# Nanobody mutations against a stress responsive alpha/beta barrel protein

Target, a stress responsive alpha/beta barrel protein from Burkholderiales: MFSHTVLLKFTRSDEDFFKQIRDYTERMRAECDGVKELHFVQNESSRSSGFTHGFITSFVDEAAHDRYQNVPVHIELKQYMMPHVSDLVVLDSTIS

Starting nanobody, numbered sequentially along the chain: QVQLQESGGGLVQAGGSLRLSCAASGITSSLYNMAWYRQTPGKQRERIAIILDDGSTEYVDSVKGRFTISRDDAKNTMYLQMNSLIPEDTAVYYCNLINLGYPDWGIFWGRGTQVTVSS

Here is the predicted structure of the unmutated complex.
């Protein structure tokens, strides 16, 4: 199993923005093979270091993660949201 | 890995012009956005201009009509043309790159270049 977790600092907080991101995640679930989990979540911790949201994703293997990273809908999501991201951190791990 | 190098900062009189450059290395495609931020002492960095991978641009009101962001994808270099400079434009200017391409997607920063506008 390959785990891919992304924490993001968004500079927008309006619901229309987050709804569009959730719509992209629905499309990614429908269009990507080998996705085990795909969640867009708000950070509920008081120890967030300013990271407002995250993507919690897991894949059957690293090859499925590589395909996910290159699907057109994922590129569209990044084009939409990344202008409104001031920082991010990624944790990628193979979990056996 | 992506590395950024700013150039073109310096001292200029009010009403003058400067052109900042930011050269990116470690980039294998044009699938990235770039932006200019600036920071004065004691204040947070603010984004003043962004250029997306499709060439579209956005500016904050304080620089609209005076500053122009552009990119040369053949050189992986972004520019900021700053015209009609005023003392309030004095700041450290930072290059920012958002790499959308896999595997090294993420957010990257240059070290900054000082711009000083004297009256």
């Amino acid at each position: 199993m390959f785990s891919h977790t992304v924490l993001l600092k968004f500079t927008r907080s309006d619901e229309d923005f987050f709804k569009q991101i959730r719509d992209y995640t629905e499309r990614m679930r429908a269009e990507c093979d080998g996705v085990k989990e795909l969640h867009f979540v708000q950070n509920e911790s008081s120890r967030s270091s300013g990271f407002t949201h995250g993507f919690i994703t897991s894949f059957v293997d690293e090859a499925a993660h590589d395909r996910y990273q290159n699907v057109p809908v994922h590129i569209e999501l990044k084009q939409y949201m990344m202008p409104h991201v001031s920082d991010l951190v990624v944790l990628d791990s193979t979990i056996s | 890995q992506v590395q950024l190098q700013e150039s073109g900062g310096g001292l200029v009189q009010a009403g003058g012009s400067l052109r900042l450059s930011c050269a990116a290395s470690g980039i294998t495609s044009s699938l990235y956005n770039m932006a200019w931020y600036r920071q004065t002492p004691g204040k947070q960095r603010e984004r003043i201009a962004i250029i997306l991978d499709d060439g579209s641009t956005e500016y904050v009101d304080s620089v609209k009509g005076r500053f122009t962001i552009s990119r040369d994808d053949a050189k992986n270099t972004m520019y900021l043309q700053m015209n009609s400079l005023i003392p309030e434009d004095t700041a450290v200017y930072y290059c920012n790159l958002i790499n959308l391409g896999y595997p090294d997607w993420g957010i990257f920063w240059g070290r900054g270049t000082q711009v000083t506008v004297s009256s």

All structures and effects on binding are computed from a model of the interface, not measured.

## CDR1 and the middle of CDR3

How does L31G, in CDR1, compare with the starting template?

Result: It ranks lower. Binder Leu31 rests against Ile75 in a target helix, and the mutant has no reliable modelled placement. Glycine removes the side chain, probably giving up useful hydrophobic contact.

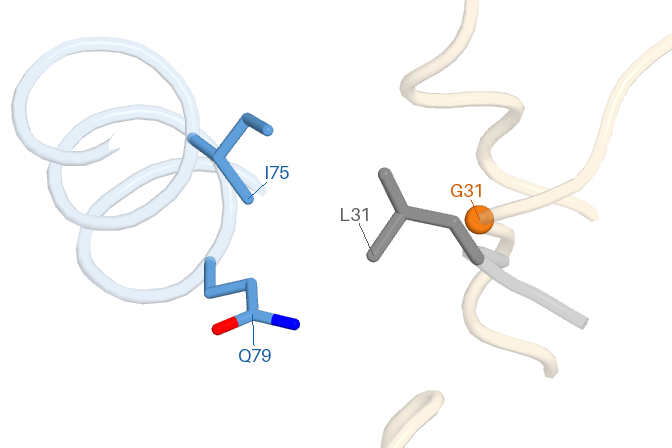
L31G near target Ile75 and Gln79, with the old side chain gray, the new one orange and target residues blue. The close-ups each come from a single predicted structure, whose polar contacts are dashed; the text counts only contacts that most of the models share.

What does L100V do in CDR3?

Result: It is predicted to be neutral, and the template keeps leucine. Both residues lie against target Lys78, Gln79 and Met82 and hydrogen-bond to Lys78 through the backbone. The smaller aliphatic side chain seems sufficient.

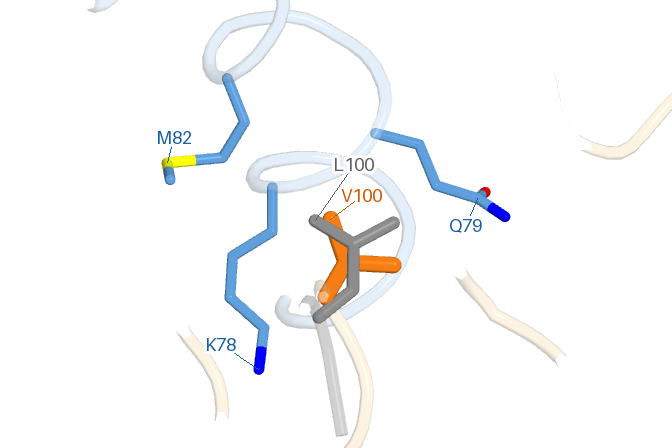
L100V with target Lys78, Gln79 and Met82.

How does the CDR3 mutant Y102R fare?

Result: It is expected to be a much weaker binder. Binder Tyr102 sits against target His65, Asp66 and Gln69 and hydrogen-bonds to Asp66. Arginine could in principle pair with that aspartate, but no dependable arrangement emerges, suggesting that charge cannot replace the ring.

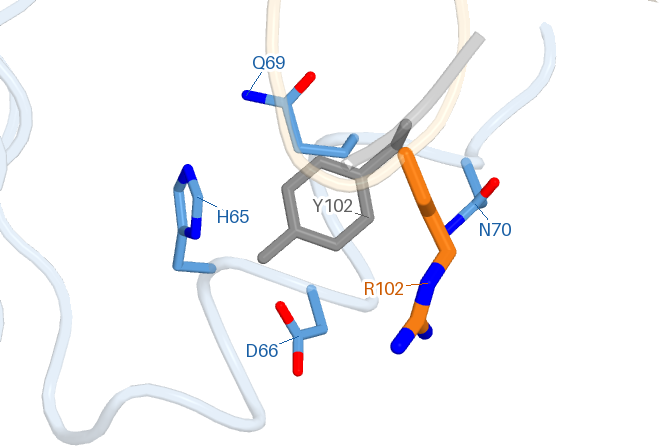
Y102R with target His65, Asp66, Gln69 and Asn70.

## CDR3 beside the target strand

What follows from G106W?

Result: The mutation is predicted to be harmful. Binder Gly106 only grazes Leu88 in a target strand. Tryptophan offers far more hydrophobic surface, yet the modelled complex becomes uncertain, perhaps because the loop cannot accommodate it.

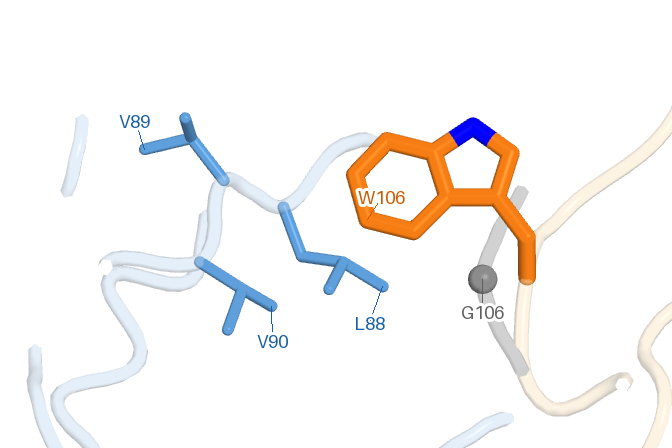
G106W with target Leu88, Val89 and Val90.

And G106F?

Result: It underperforms in silico. Phenylalanine brings a smaller ring to the spot near target Leu88, but it too leaves the binder without a credible placement.

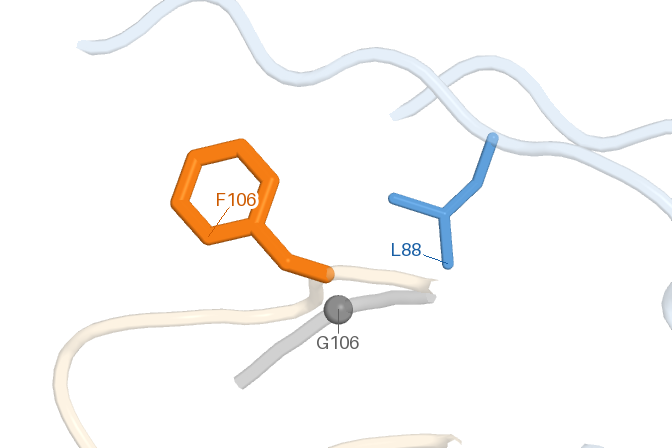
G106F with target Leu88.

What about G106A?

Result: This mutant also ranks lower, with its docking unresolved. Since even a methyl group is disfavored, the loop may need glycine's backbone freedom or have no room for a side chain. The template retains Gly106.

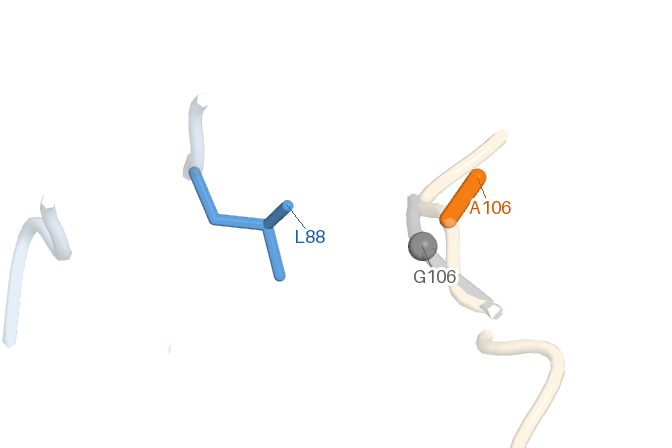
G106A with target Leu88.

## Along the target's helices and adjoining loop

What is the effect of N33Q in CDR1?

Result: It is predicted to be helpful, and the mutant becomes the template. Binder Asn33 has no consistent contact with the target, whereas Gln33 rests on Pro83 in a target loop. The extra methylene probably supplies the reach while keeping the polar amide.

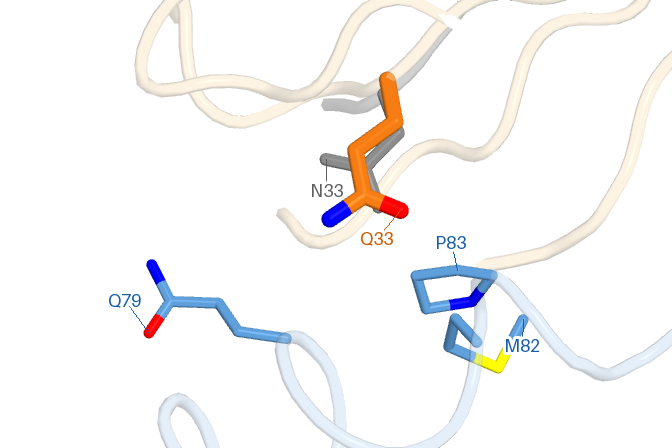
N33Q with target Gln79, Met82 and Pro83.

How does Y102T compare with this template?

Result: A weaker binder is expected. Threonine still touches target Gln69 and finds a hydrogen bond to Asn70, but loses tyrosine's contacts with His65 and Asp66. A short hydroxyl side chain apparently covers too little of this helical surface.

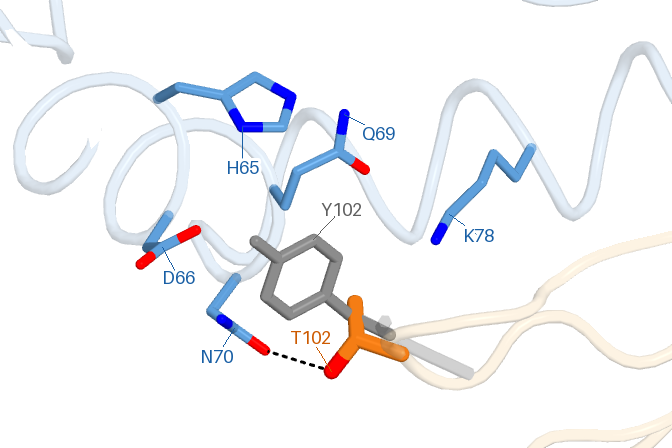
Y102T with target His65, Asp66, Gln69, Asn70 and Lys78.

Where does L100Y rank?

Result: It ranks lower than the template. Tyrosine preserves leucine's contacts with target Lys78, Gln79 and Met82, including the backbone hydrogen bond. However, binder Trp105 leaves target Met82 and picks up Val90, so the larger ring may shift the rest of CDR3.

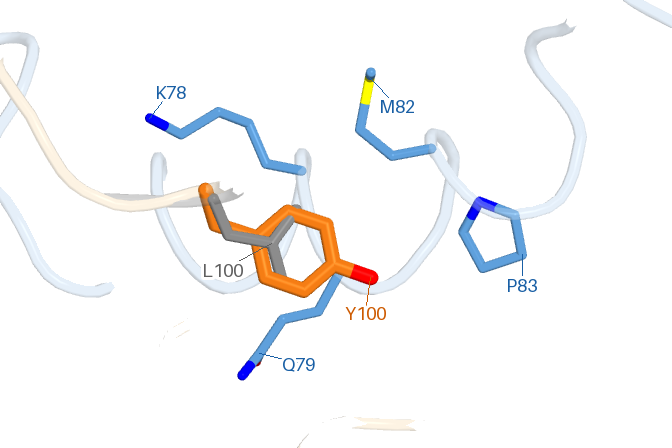
L100Y with target Lys78, Gln79, Met82 and Pro83.

What happens with W105F in CDR3?

Result: The mutant outperforms the template in silico and replaces it. Binder Trp105 contacts target Val6, Lys78, Met82 and Leu88 and, in the outgoing template, hydrogen-bonds to Gln69. Phenylalanine keeps only Lys78, Met82 and Leu88. These losses do not explain the gain, though a smaller ring may sit more comfortably between helix and strand.

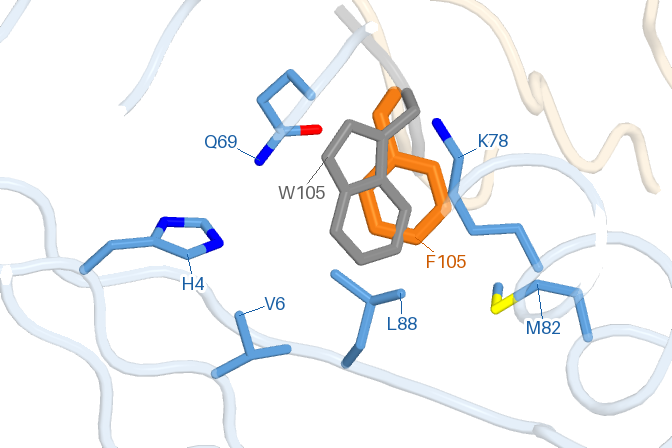
W105F with target His4, Val6, Gln69, Lys78, Met82 and Leu88.

## Helix-facing positions in CDR3 and CDR1

How does Y102L perform?

Result: It is predicted to be strongly deleterious, and the model cannot place the binder with confidence. Leucine has neither the ring that covers target His65 and Gln69 nor a hydroxyl for Asp66. Together with arginine and threonine, it suggests that this site favors a flat ring with a polar tip.

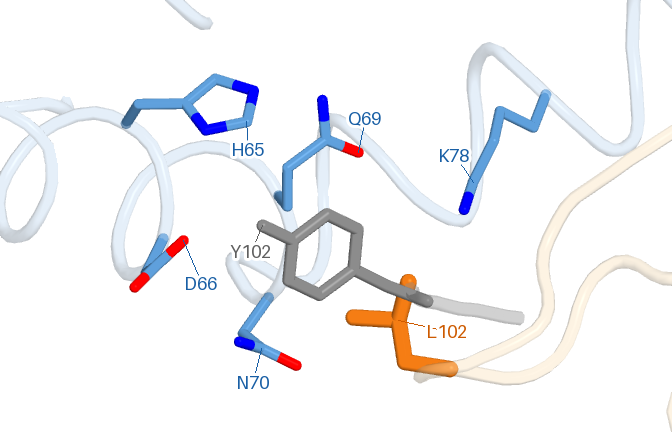
Y102L with target His65, Asp66, Gln69, Asn70 and Lys78.

What does L31K do?

Result: It ranks far lower, with no trustworthy model of the complex. Lysine puts a charged, flexible chain where leucine meets target Ile75. As with glycine, the likely problem is the loss of a well-shaped hydrophobic partner.

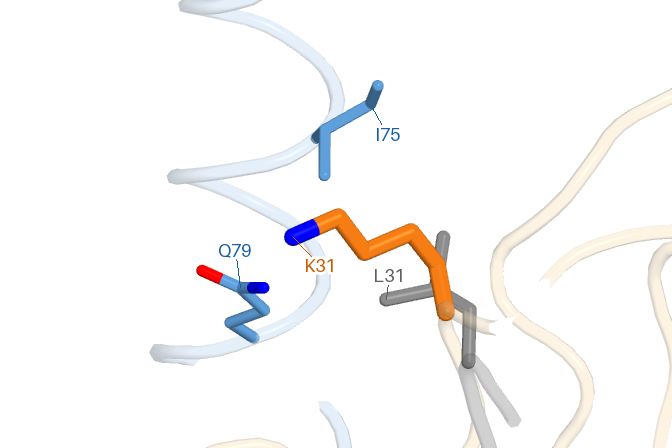
L31K with target Ile75 and Gln79.

How does L100E fare?

Result: A much weaker binder is expected, and its position on the target is uncertain. Although target Lys78 is nearby, leucine also lies against Gln79 and Met82. Covering that patch with a carboxylate probably costs more in lost hydration than a salt bridge could repay.

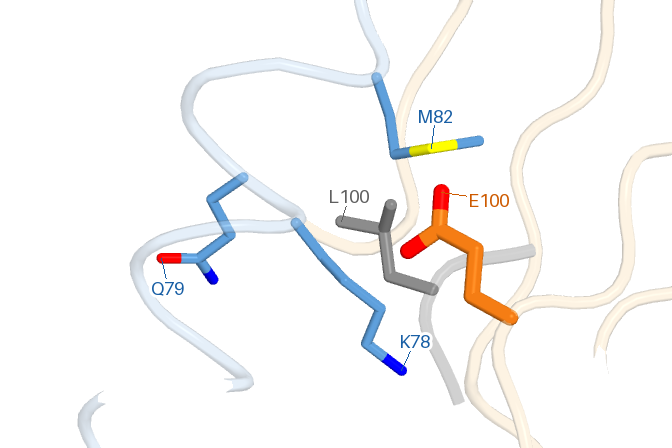
L100E with target Lys78, Gln79 and Met82.

## CDR3 and CDR2 near the end of the helix

What is the effect of I98K, early in CDR3?

Result: It is predicted to be beneficial and joins N33Q and W105F in the template. Binder Ile98 simply rests on target Met82. Lysine keeps that contact and adds hydrogen bonds to the backbone of Met82 and Val85. Carbonyl oxygens at a helix end often lack partners, which plausibly makes them good acceptors for lysine's ammonium group.

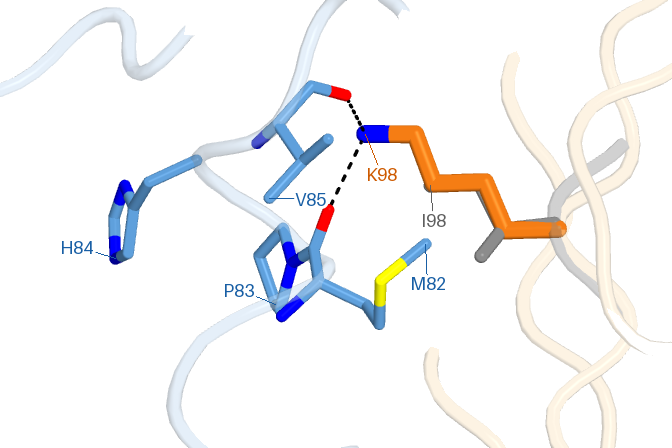
I98K with target Met82, Pro83, His84 and Val85.

What follows from D53H in CDR2?

Result: The mutant underperforms in silico by a wide margin. Binder Asp53 sits against target Gln79 and hydrogen-bonds to it, while histidine scarcely reaches it. Binder Gln33 also loses the hydrogen bond it makes to the Gln79 backbone in this template. The compact aspartate appears to support a small polar network that the ring disturbs.

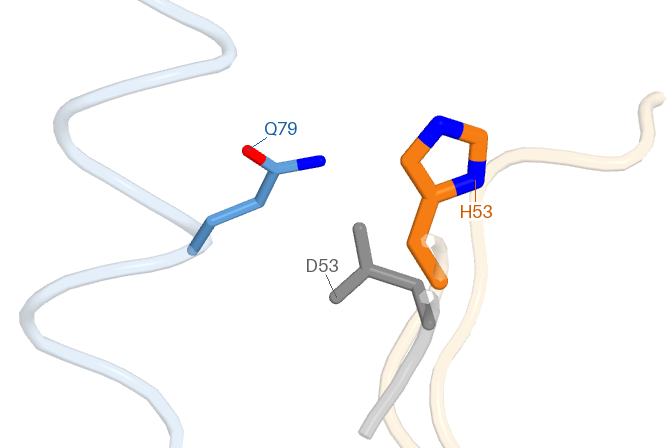
D53H with target Gln79.

How does K98Y compare with the template?

Result: It is predicted to be very harmful. Tyrosine contacts target Lys78 and Met82 but forfeits lysine's hydrogen bonds to the Met82 and Val85 backbone. Binder Leu31 also comes off target Ile75, suggesting that the bulky ring changes how the nanobody sits.

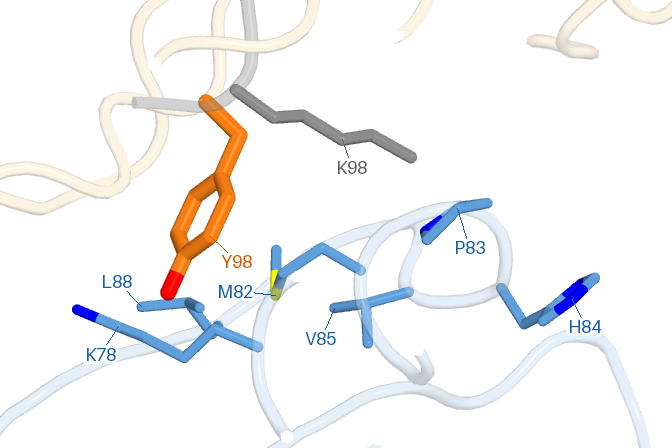
K98Y with target Lys78, Met82, Pro83, His84, Val85 and Leu88.

What does L100Y do in the current template?

Result: It ranks far lower. Tyrosine keeps target Lys78 and Gln79, reaches Ile75 and adds a hydrogen bond to Gln79, but it gives up Met82. Binder Ile107 loses Met82 too, while Phe105 gains Val90. In both templates, then, this mutation reduces CDR3's coverage of Met82, which may outweigh its new contacts.

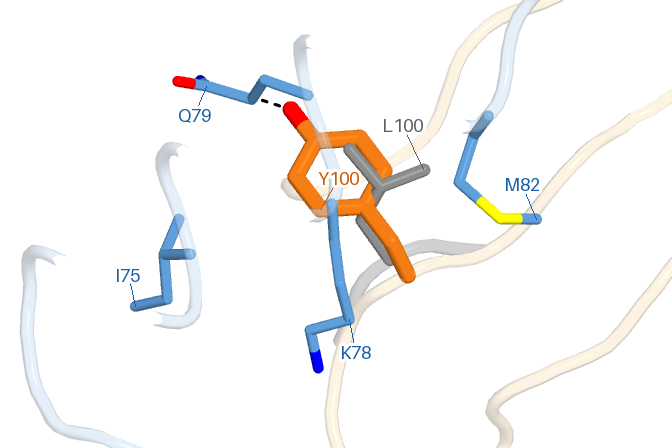
L100Y with target Ile75, Lys78, Gln79 and Met82.

## The whole interface

The best design carries N33Q, I98K and W105F. It ranks far higher than the starting nanobody, and its interface is predicted with confidence.

Final sequence: QVQLQESGGGLVQAGGSLRLSCAASGITSSLYQMAWYRQTPGKQRERIAIILDDGSTEYVDSVKGRFTISRDDAKNTMYLQMNSLIPEDTAVYYCNLKNLGYPDFGIFWGRGTQVTVSS

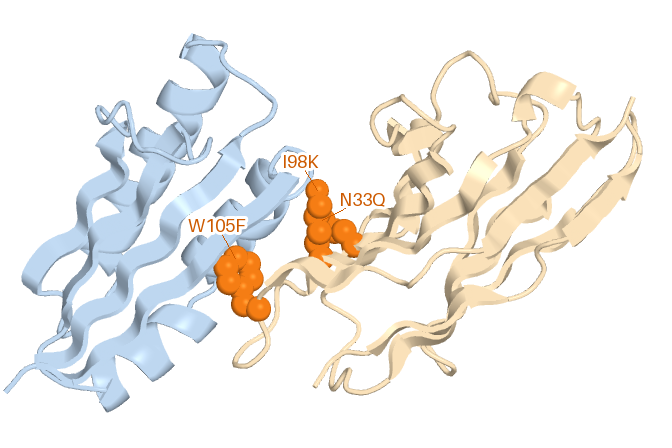
The final complex, with the target pale blue, the binder pale orange and the side chains that differ from the start as orange spheres.

## What this target wants from a binder

The predictions favor a CDR3 gathered around target Met82. Binder position 100 suits leucine or valine, and position 105 prefers phenylalanine to tryptophan against target Lys78, Met82 and Leu88. Lysine at 98 combines contact with Met82 and hydrogen bonds to the target backbone. Binder Ile107, never varied, extends this patch to target Val85, Asp87 and Leu88.

Around that core, the favored binder residues are Tyr102 against target His65, Asp66 and Gln69, hydrophobic Leu31 against Ile75, and polar Asp53 and Gln33 at Gln79. Gln33 also rests on target Pro83, as does binder Ile50, while framework Arg47 hydrogen-bonds to that proline's backbone. These last two positions are untested.

The predictions argue against glycine or lysine at binder position 31, histidine at 53, tyrosine at 98 or 100, glutamate at 100, and any of the tested replacements for Tyr102 or Gly106. They tend to reward side chains of the right size and polarity over those that simply make more contacts.